A phenylalanine on one helix of DinB, a damage-inducible protein from Mucilaginibacter, sits at the heart of this site, where three side chains of the starting nanobody meet it. Around it are small hydrophobic residues, several acidic ones and a proline-rich loop.

Target sequence: MMKNYFIRLFNYDAHANRQMNGLIAQFGGLEKSRGWMAHLLAAQQIWLLRCKNLPAPGVPLWPDNSTEEMTGFITANHADWLSYLETLQPQNFDRVITYKTLKGDGFENTLSDILAHVINHGTHHRAQIGQHLKQAGATLPANDYILYVRDLEKTTS

Starting nanobody: EVQLVESGGGLVQPGGSLRLSCAASGFTLSLYFMSWVRQAPGKGLEWIGRIKNTGTTEYNPSLQSLVTISRDNSKNTLYLQMNSLRAEDTATYYCARELLLSPELYYWGQGTTVTVSS

Nobody has measured binding here, so every structure and outcome below is a computational prediction. Numbering runs sequentially along each chain and follows no antibody scheme. Each step is compared with the reference, meaning the best design so far.

## Step 1: L31->G

The binder's L31, in CDR1, rests against target T75 and A76. With glycine there, the design ranks lower, and the model cannot place it reliably. Removing the side chain probably costs hydrophobic contact and loosens the loop.

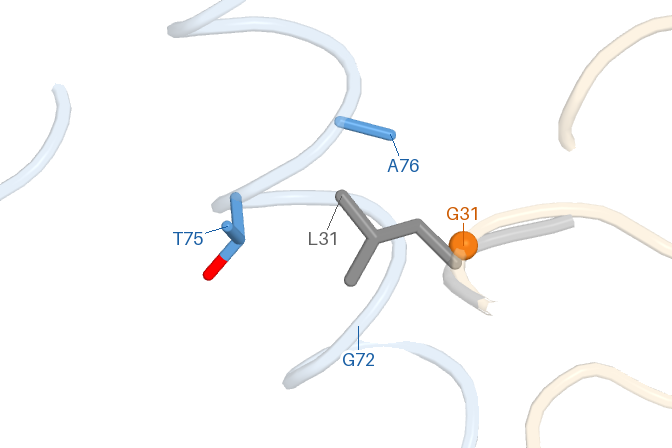
L31->G beside target G72, T75 and A76, with the old side chain gray, the new one orange and target residues blue. The close-ups each come from a single predicted structure, whose polar contacts are dashed; some don't hold up in repeat predictions, and the text doesn't count them.

## Step 2: L101->F

In CDR3, L101 occupies a pocket formed by target A38, L41, A42, P63, N65 and the central F73. Phenylalanine brings a predicted gain, and this design becomes the reference.

The ring keeps all those contacts except A38, and plausibly fills the pocket better. Nearby, binder L100 reaches target N77 and binder S102 hydrogen-bonds to the backbone of target G58, while binder L99 leaves target P57.

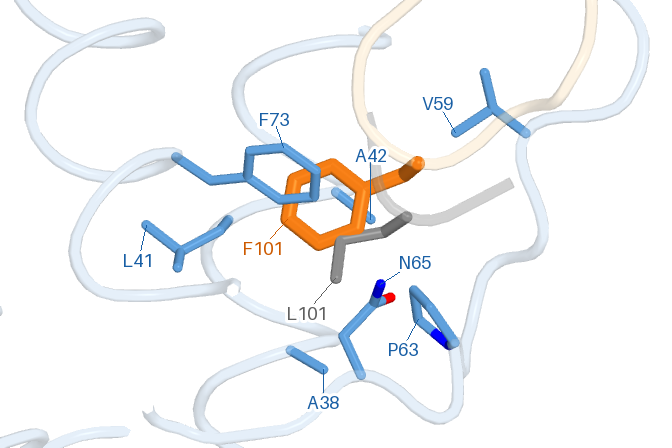
L101->F among target L41, A42, P63, N65 and F73.

## Step 3: M34->L + K52->R

M34 in CDR1 has no steady contact with the target, while K52 in CDR2 forms a salt bridge with target E69. The pair is predicted to weaken binding, and no dependable pose emerges. Arginine keeps the charge but may fit poorly, or leucine may disturb the nanobody's own packing.

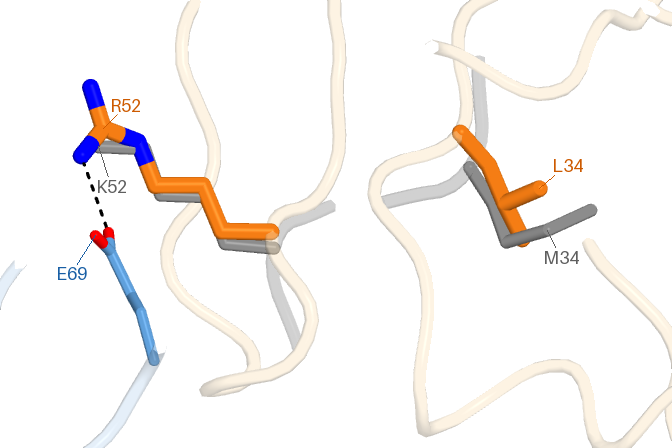
M34->L + K52->R, shown with target E69.

## Step 4: L29->I + F33->H

Both positions are in CDR1, where L29 makes no lasting target contact and F33 lies against target E69 and F73. The ranking is essentially unchanged, so the reference stays. Histidine keeps both contacts and adds a hydrogen bond to E69, while I29 remains off the interface.

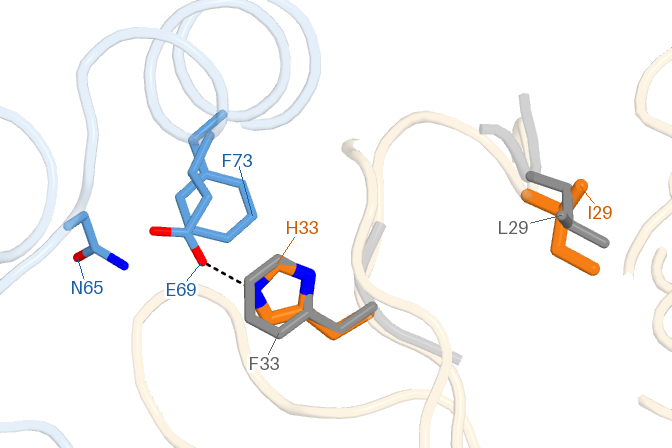
L29->I + F33->H, shown with target N65, E69 and F73.

## Step 5: L100->I

L100 in CDR3 touches target Q45, F73, A76 and N77. The isoleucine variant is about as likely to bind, by the model, and is not kept. It meets the same four residues, suggesting that either isomer fits. Binder R97 gains a salt bridge to target D80 and binder Y106 reaches target L54, with no evident benefit.

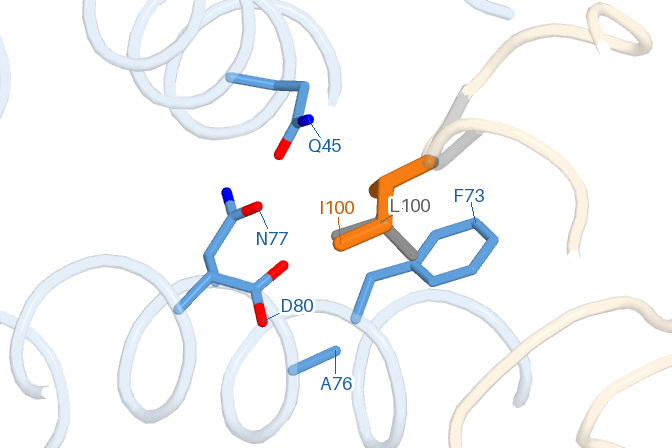
L100->I beside target Q45, F73, A76 and N77.

## Step 6: F33->H

Now the binder's F33, which contacts target E69 and F73, changes alone. The result is a large predicted loss, with no reliable placement on the target.

This is surprising after step 4. L29->I may compensate by adjusting CDR1, or the prediction may be unstable with histidine here. The contacts do not explain the difference.

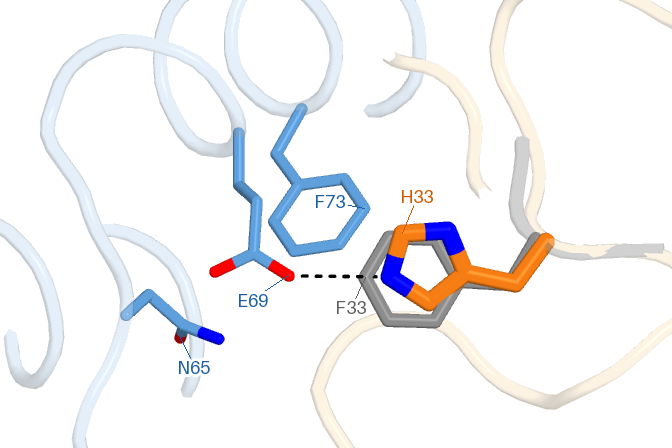
F33->H near target N65, E69 and F73.

## Step 7: L100->I + E104->V

In CDR3, L100 meets target Q45, F73, A76 and N77, and E104 lies against target P57. This design ranks far higher and becomes the reference.

I100 keeps its contacts apart from N77, V104 stays on P57, and binder L99 picks up target A56. Since L100->I alone is neutral, the gain probably comes from E104->V or from the combination. A proline ring is nonpolar, and valine can cover it without the cost of stripping water from a carboxylate.

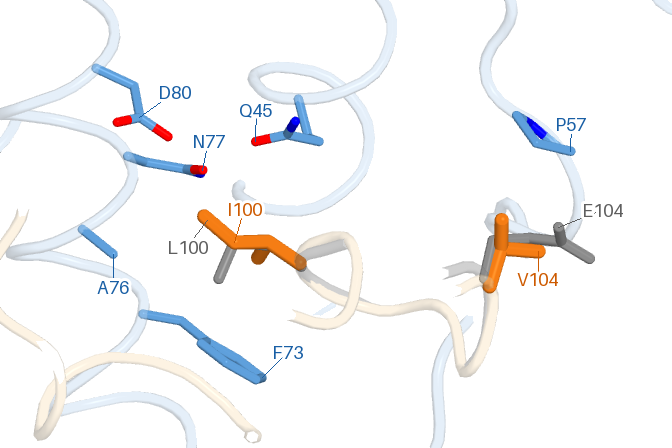
L100->I + E104->V with target Q45, P57, F73 and A76.

## Step 8: N53->D

N53 in CDR2 touches target E69 and hydrogen-bonds to its backbone. Aspartate makes a poorer predicted binder.

D53 only grazes target G72, and the salt bridge from binder K52 to E69 disappears, although binder Y32 and R97 gain contacts with target D80. Aspartate lacks the amide's hydrogen-bond donor and brings a negative charge to an acidic patch, which likely accounts for the loss.

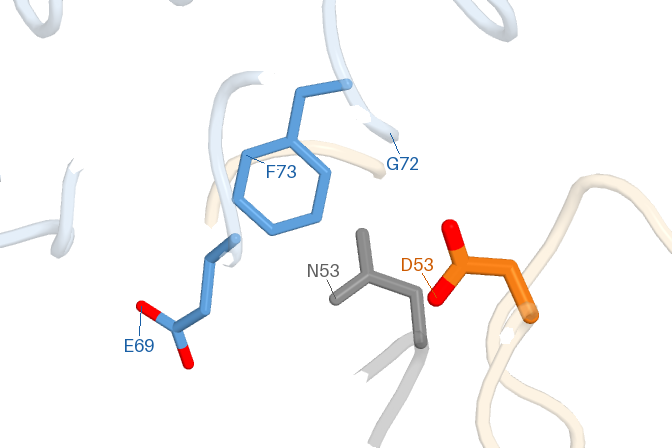
N53->D near target E69, G72 and F73.

## Step 9: P103->A + Y106->T

In CDR3, P103 brushes target G58, while Y106 rests on target P57 and hydrogen-bonds to the backbone of P55. Together the changes are predicted to weaken binding greatly.

A103 has no steady contact, T106 just reaches target L49, and binder residues 99 to 101 each lose a contact. Threonine is probably too short to stand in for tyrosine, but losing the proline's rigidity could matter too.

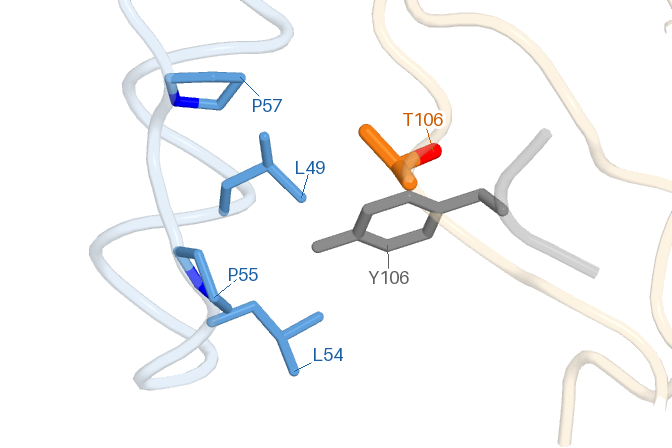
Y106->T beside target L49, L54, P55 and P57.

## Step 10: T54->K

The binder's T54, in CDR2, sits against target E68 and E69. With lysine, the design is far less likely to bind, by the model. K54 touches both glutamates but forms no salt bridge, and binder L31 loses target A76. The charge looks suitable, so the long side chain may be the problem.

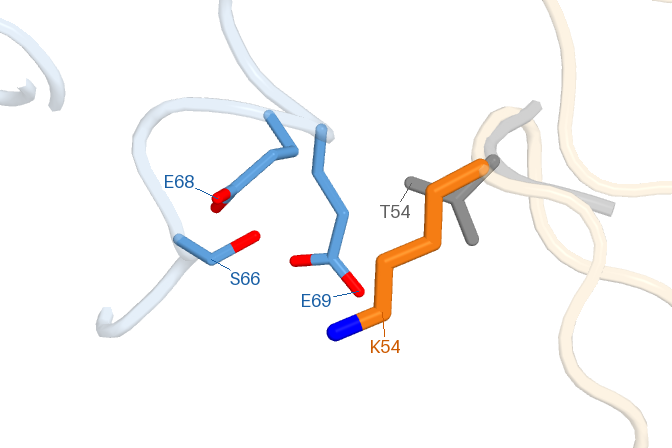
T54->K near target S66, E68 and E69.

## Step 11: R97->K + F101->M

In CDR3, R97 makes marginal contact with target D80, and F101 fills the pocket beside target F73. The variant ranks lower.

K97 has no steady partner, M101 misses target A42 and P63, and binder L99 and S102 lose contacts with the target loop. Flexible methionine may fill the pocket less well than a ring, though either change could be responsible.

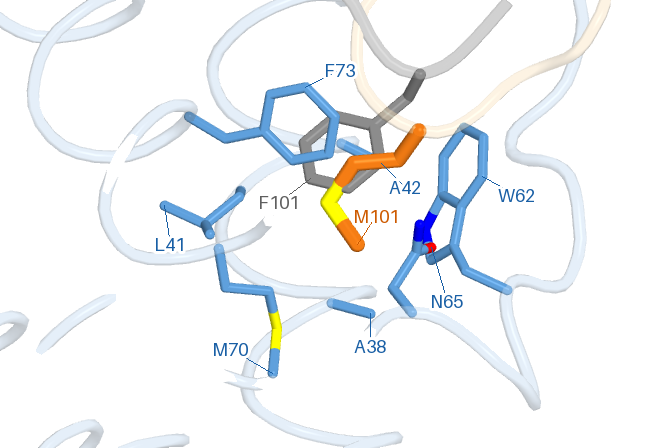
F101->M among target A38, L41, A42, N65 and F73.

## Step 12: T56->R

T56 in CDR2 has no consistent contact with the target. Arginine is predicted to strengthen binding and is carried into the new reference. R56 forms a salt bridge with target E68, apparently because it is long enough to reach from the rim without displacing anything.

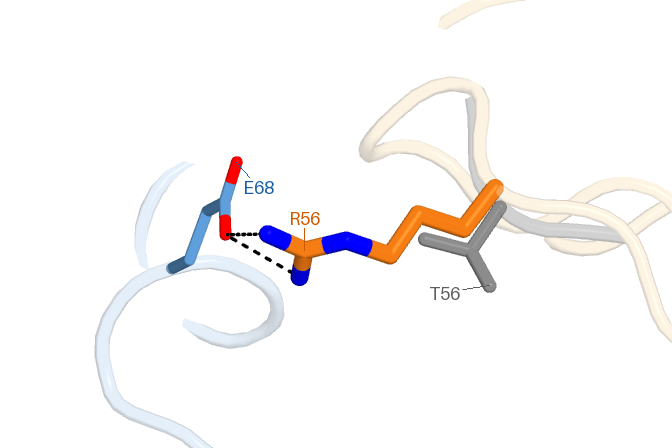
T56->R with target E68.

## Step 13: T54->R

Binder T54, still against target E68 and E69, now becomes arginine. This is a much poorer predicted binder. R54 touches only E68, binder R56 loses its salt bridge, and binder N53 no longer packs against E69. The two arginines may crowd each other around one glutamate.

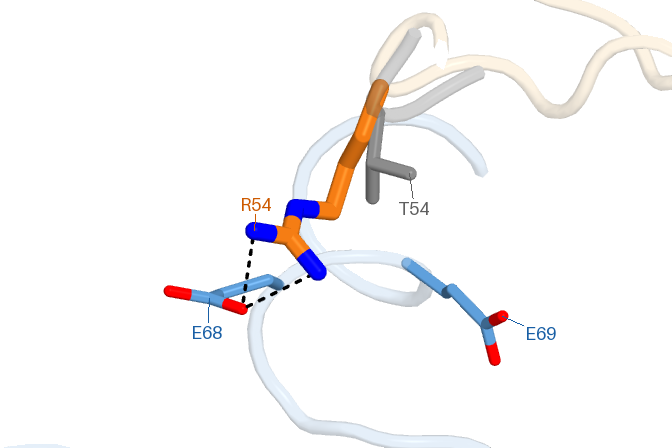
T54->R beside target E68 and E69.

## Step 14: T54->H

Histidine replaces the same binder threonine next to target E68 and E69. The outcome is a predicted loss. H54 keeps both contacts, and only the contact between binder Y106 and target L49 goes, which explains little. All three replacements are larger than threonine, so limited room is a reasonable inference.

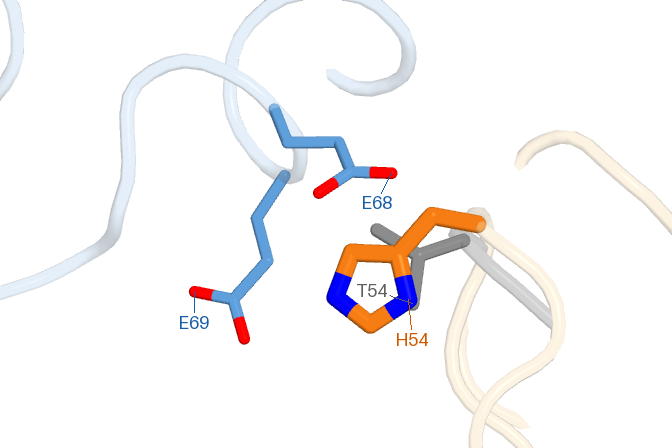
T54->H beside target E68 and E69.

## Step 15: I100->L + F101->L

These changes restore two starting CDR3 leucines. I100 touches target Q45, F73 and A76, and F101 touches target L41, A42, P63, N65 and F73. The design is less likely to bind, by the model.

L100 regains target N77, but L101 misses N65, and binder L99 and S102 give up contacts with the target loop. Given steps 2 and 5, losing the ring is the likelier cause.

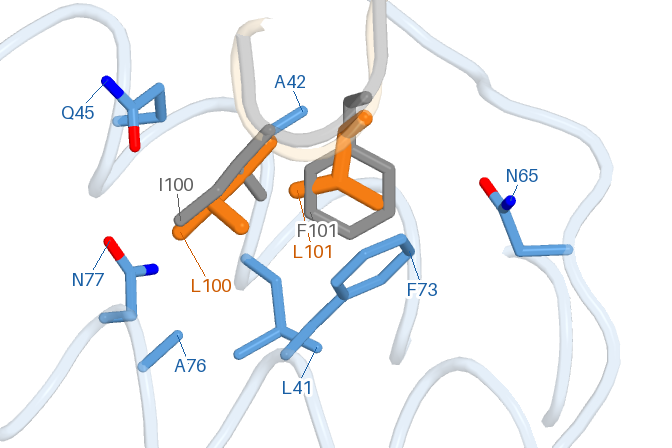
I100->L + F101->L with target L41, A42, Q45, N65, F73 and A76.

## Step 16: N53->D + F101->Y

Binder N53 hydrogen-bonds to the backbone of target E69, and binder F101 sits in the largely nonpolar pocket. The pair ranks far lower, and the model finds no convincing pose. N53->D is already unfavorable alone in step 8. Burying a hydroxyl may add to the cost, but tyrosine is not tested separately.

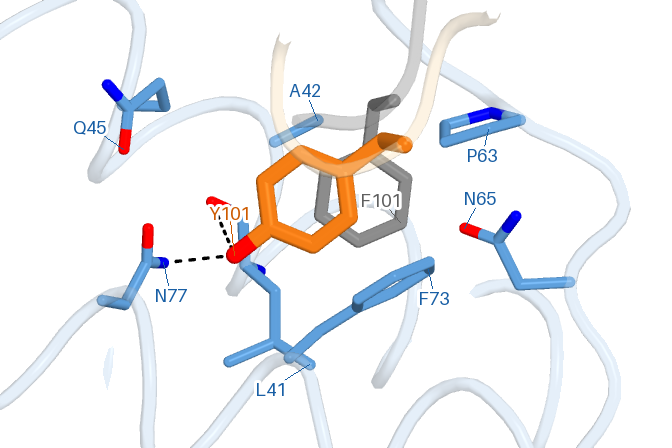
F101->Y among target L41, A42, Q45, P63, N65 and F73.

## Step 17: R56->Y + R97->Y

R56 in CDR2 pairs with target E68, and R97 in CDR3 lightly touches target D80. A large predicted loss follows, with no trustworthy pose to inspect. Tyrosine cannot replace the salt bridge, and a ring at position 97 might distort the base of CDR3. The two effects cannot be separated here.

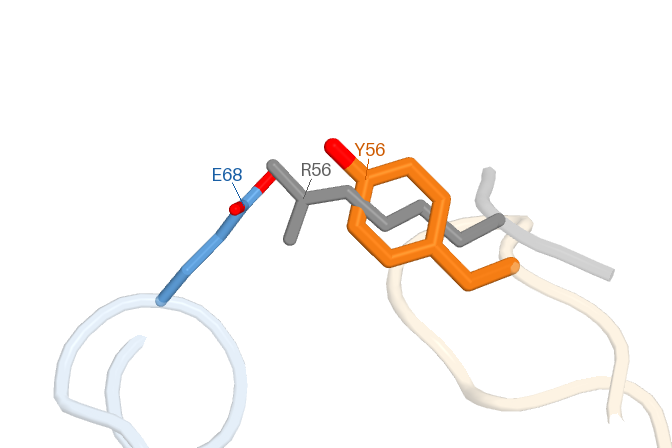
R56->Y with target E68.

## What this target wants

The best design is the one from step 12, carrying T56->R + L100->I + L101->F + E104->V. It ranks far higher than the start, and its interface is predicted with confidence.

Final nanobody: EVQLVESGGGLVQPGGSLRLSCAASGFTLSLYFMSWVRQAPGKGLEWIGRIKNTGRTEYNPSLQSLVTISRDNSKNTLYLQMNSLRAEDTATYYCARELIFSPVLYYWGQGTTVTVSS

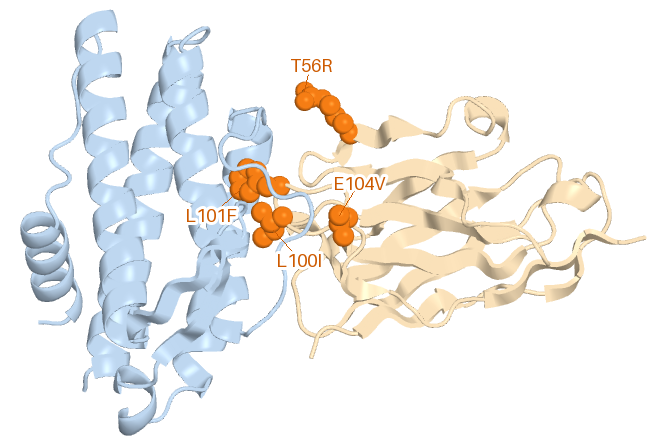
The whole final complex, with the target pale blue, the binder pale orange and side chains that differ from the start as orange spheres.

The predictions favor a hydrophobic CDR3, with phenylalanine at 101 in the pocket beside target F73 and a branched aliphatic residue at 100. Along the target's proline-rich loop, they favor valine at binder position 104, tested only alongside I100, and keeping P103 and Y106 together.

Facing target E68 and E69, the favored CDR2 has lysine at 52, a neutral amide at 53, a compact threonine at 54 and arginine at 56. Placement matters, since a positive charge is predicted to help at 56 and to hurt badly at 54. In CDR1, the model favors keeping L31 and F33 against the target helix.

On the binder, the predictions argue against glycine at 31, histidine at 33 on its own, aspartate at 53 and bulky residues at 54. Methionine or tyrosine at 101, arginine at 52 and replacements for R97 also look unpromising, though that evidence comes only from paired changes.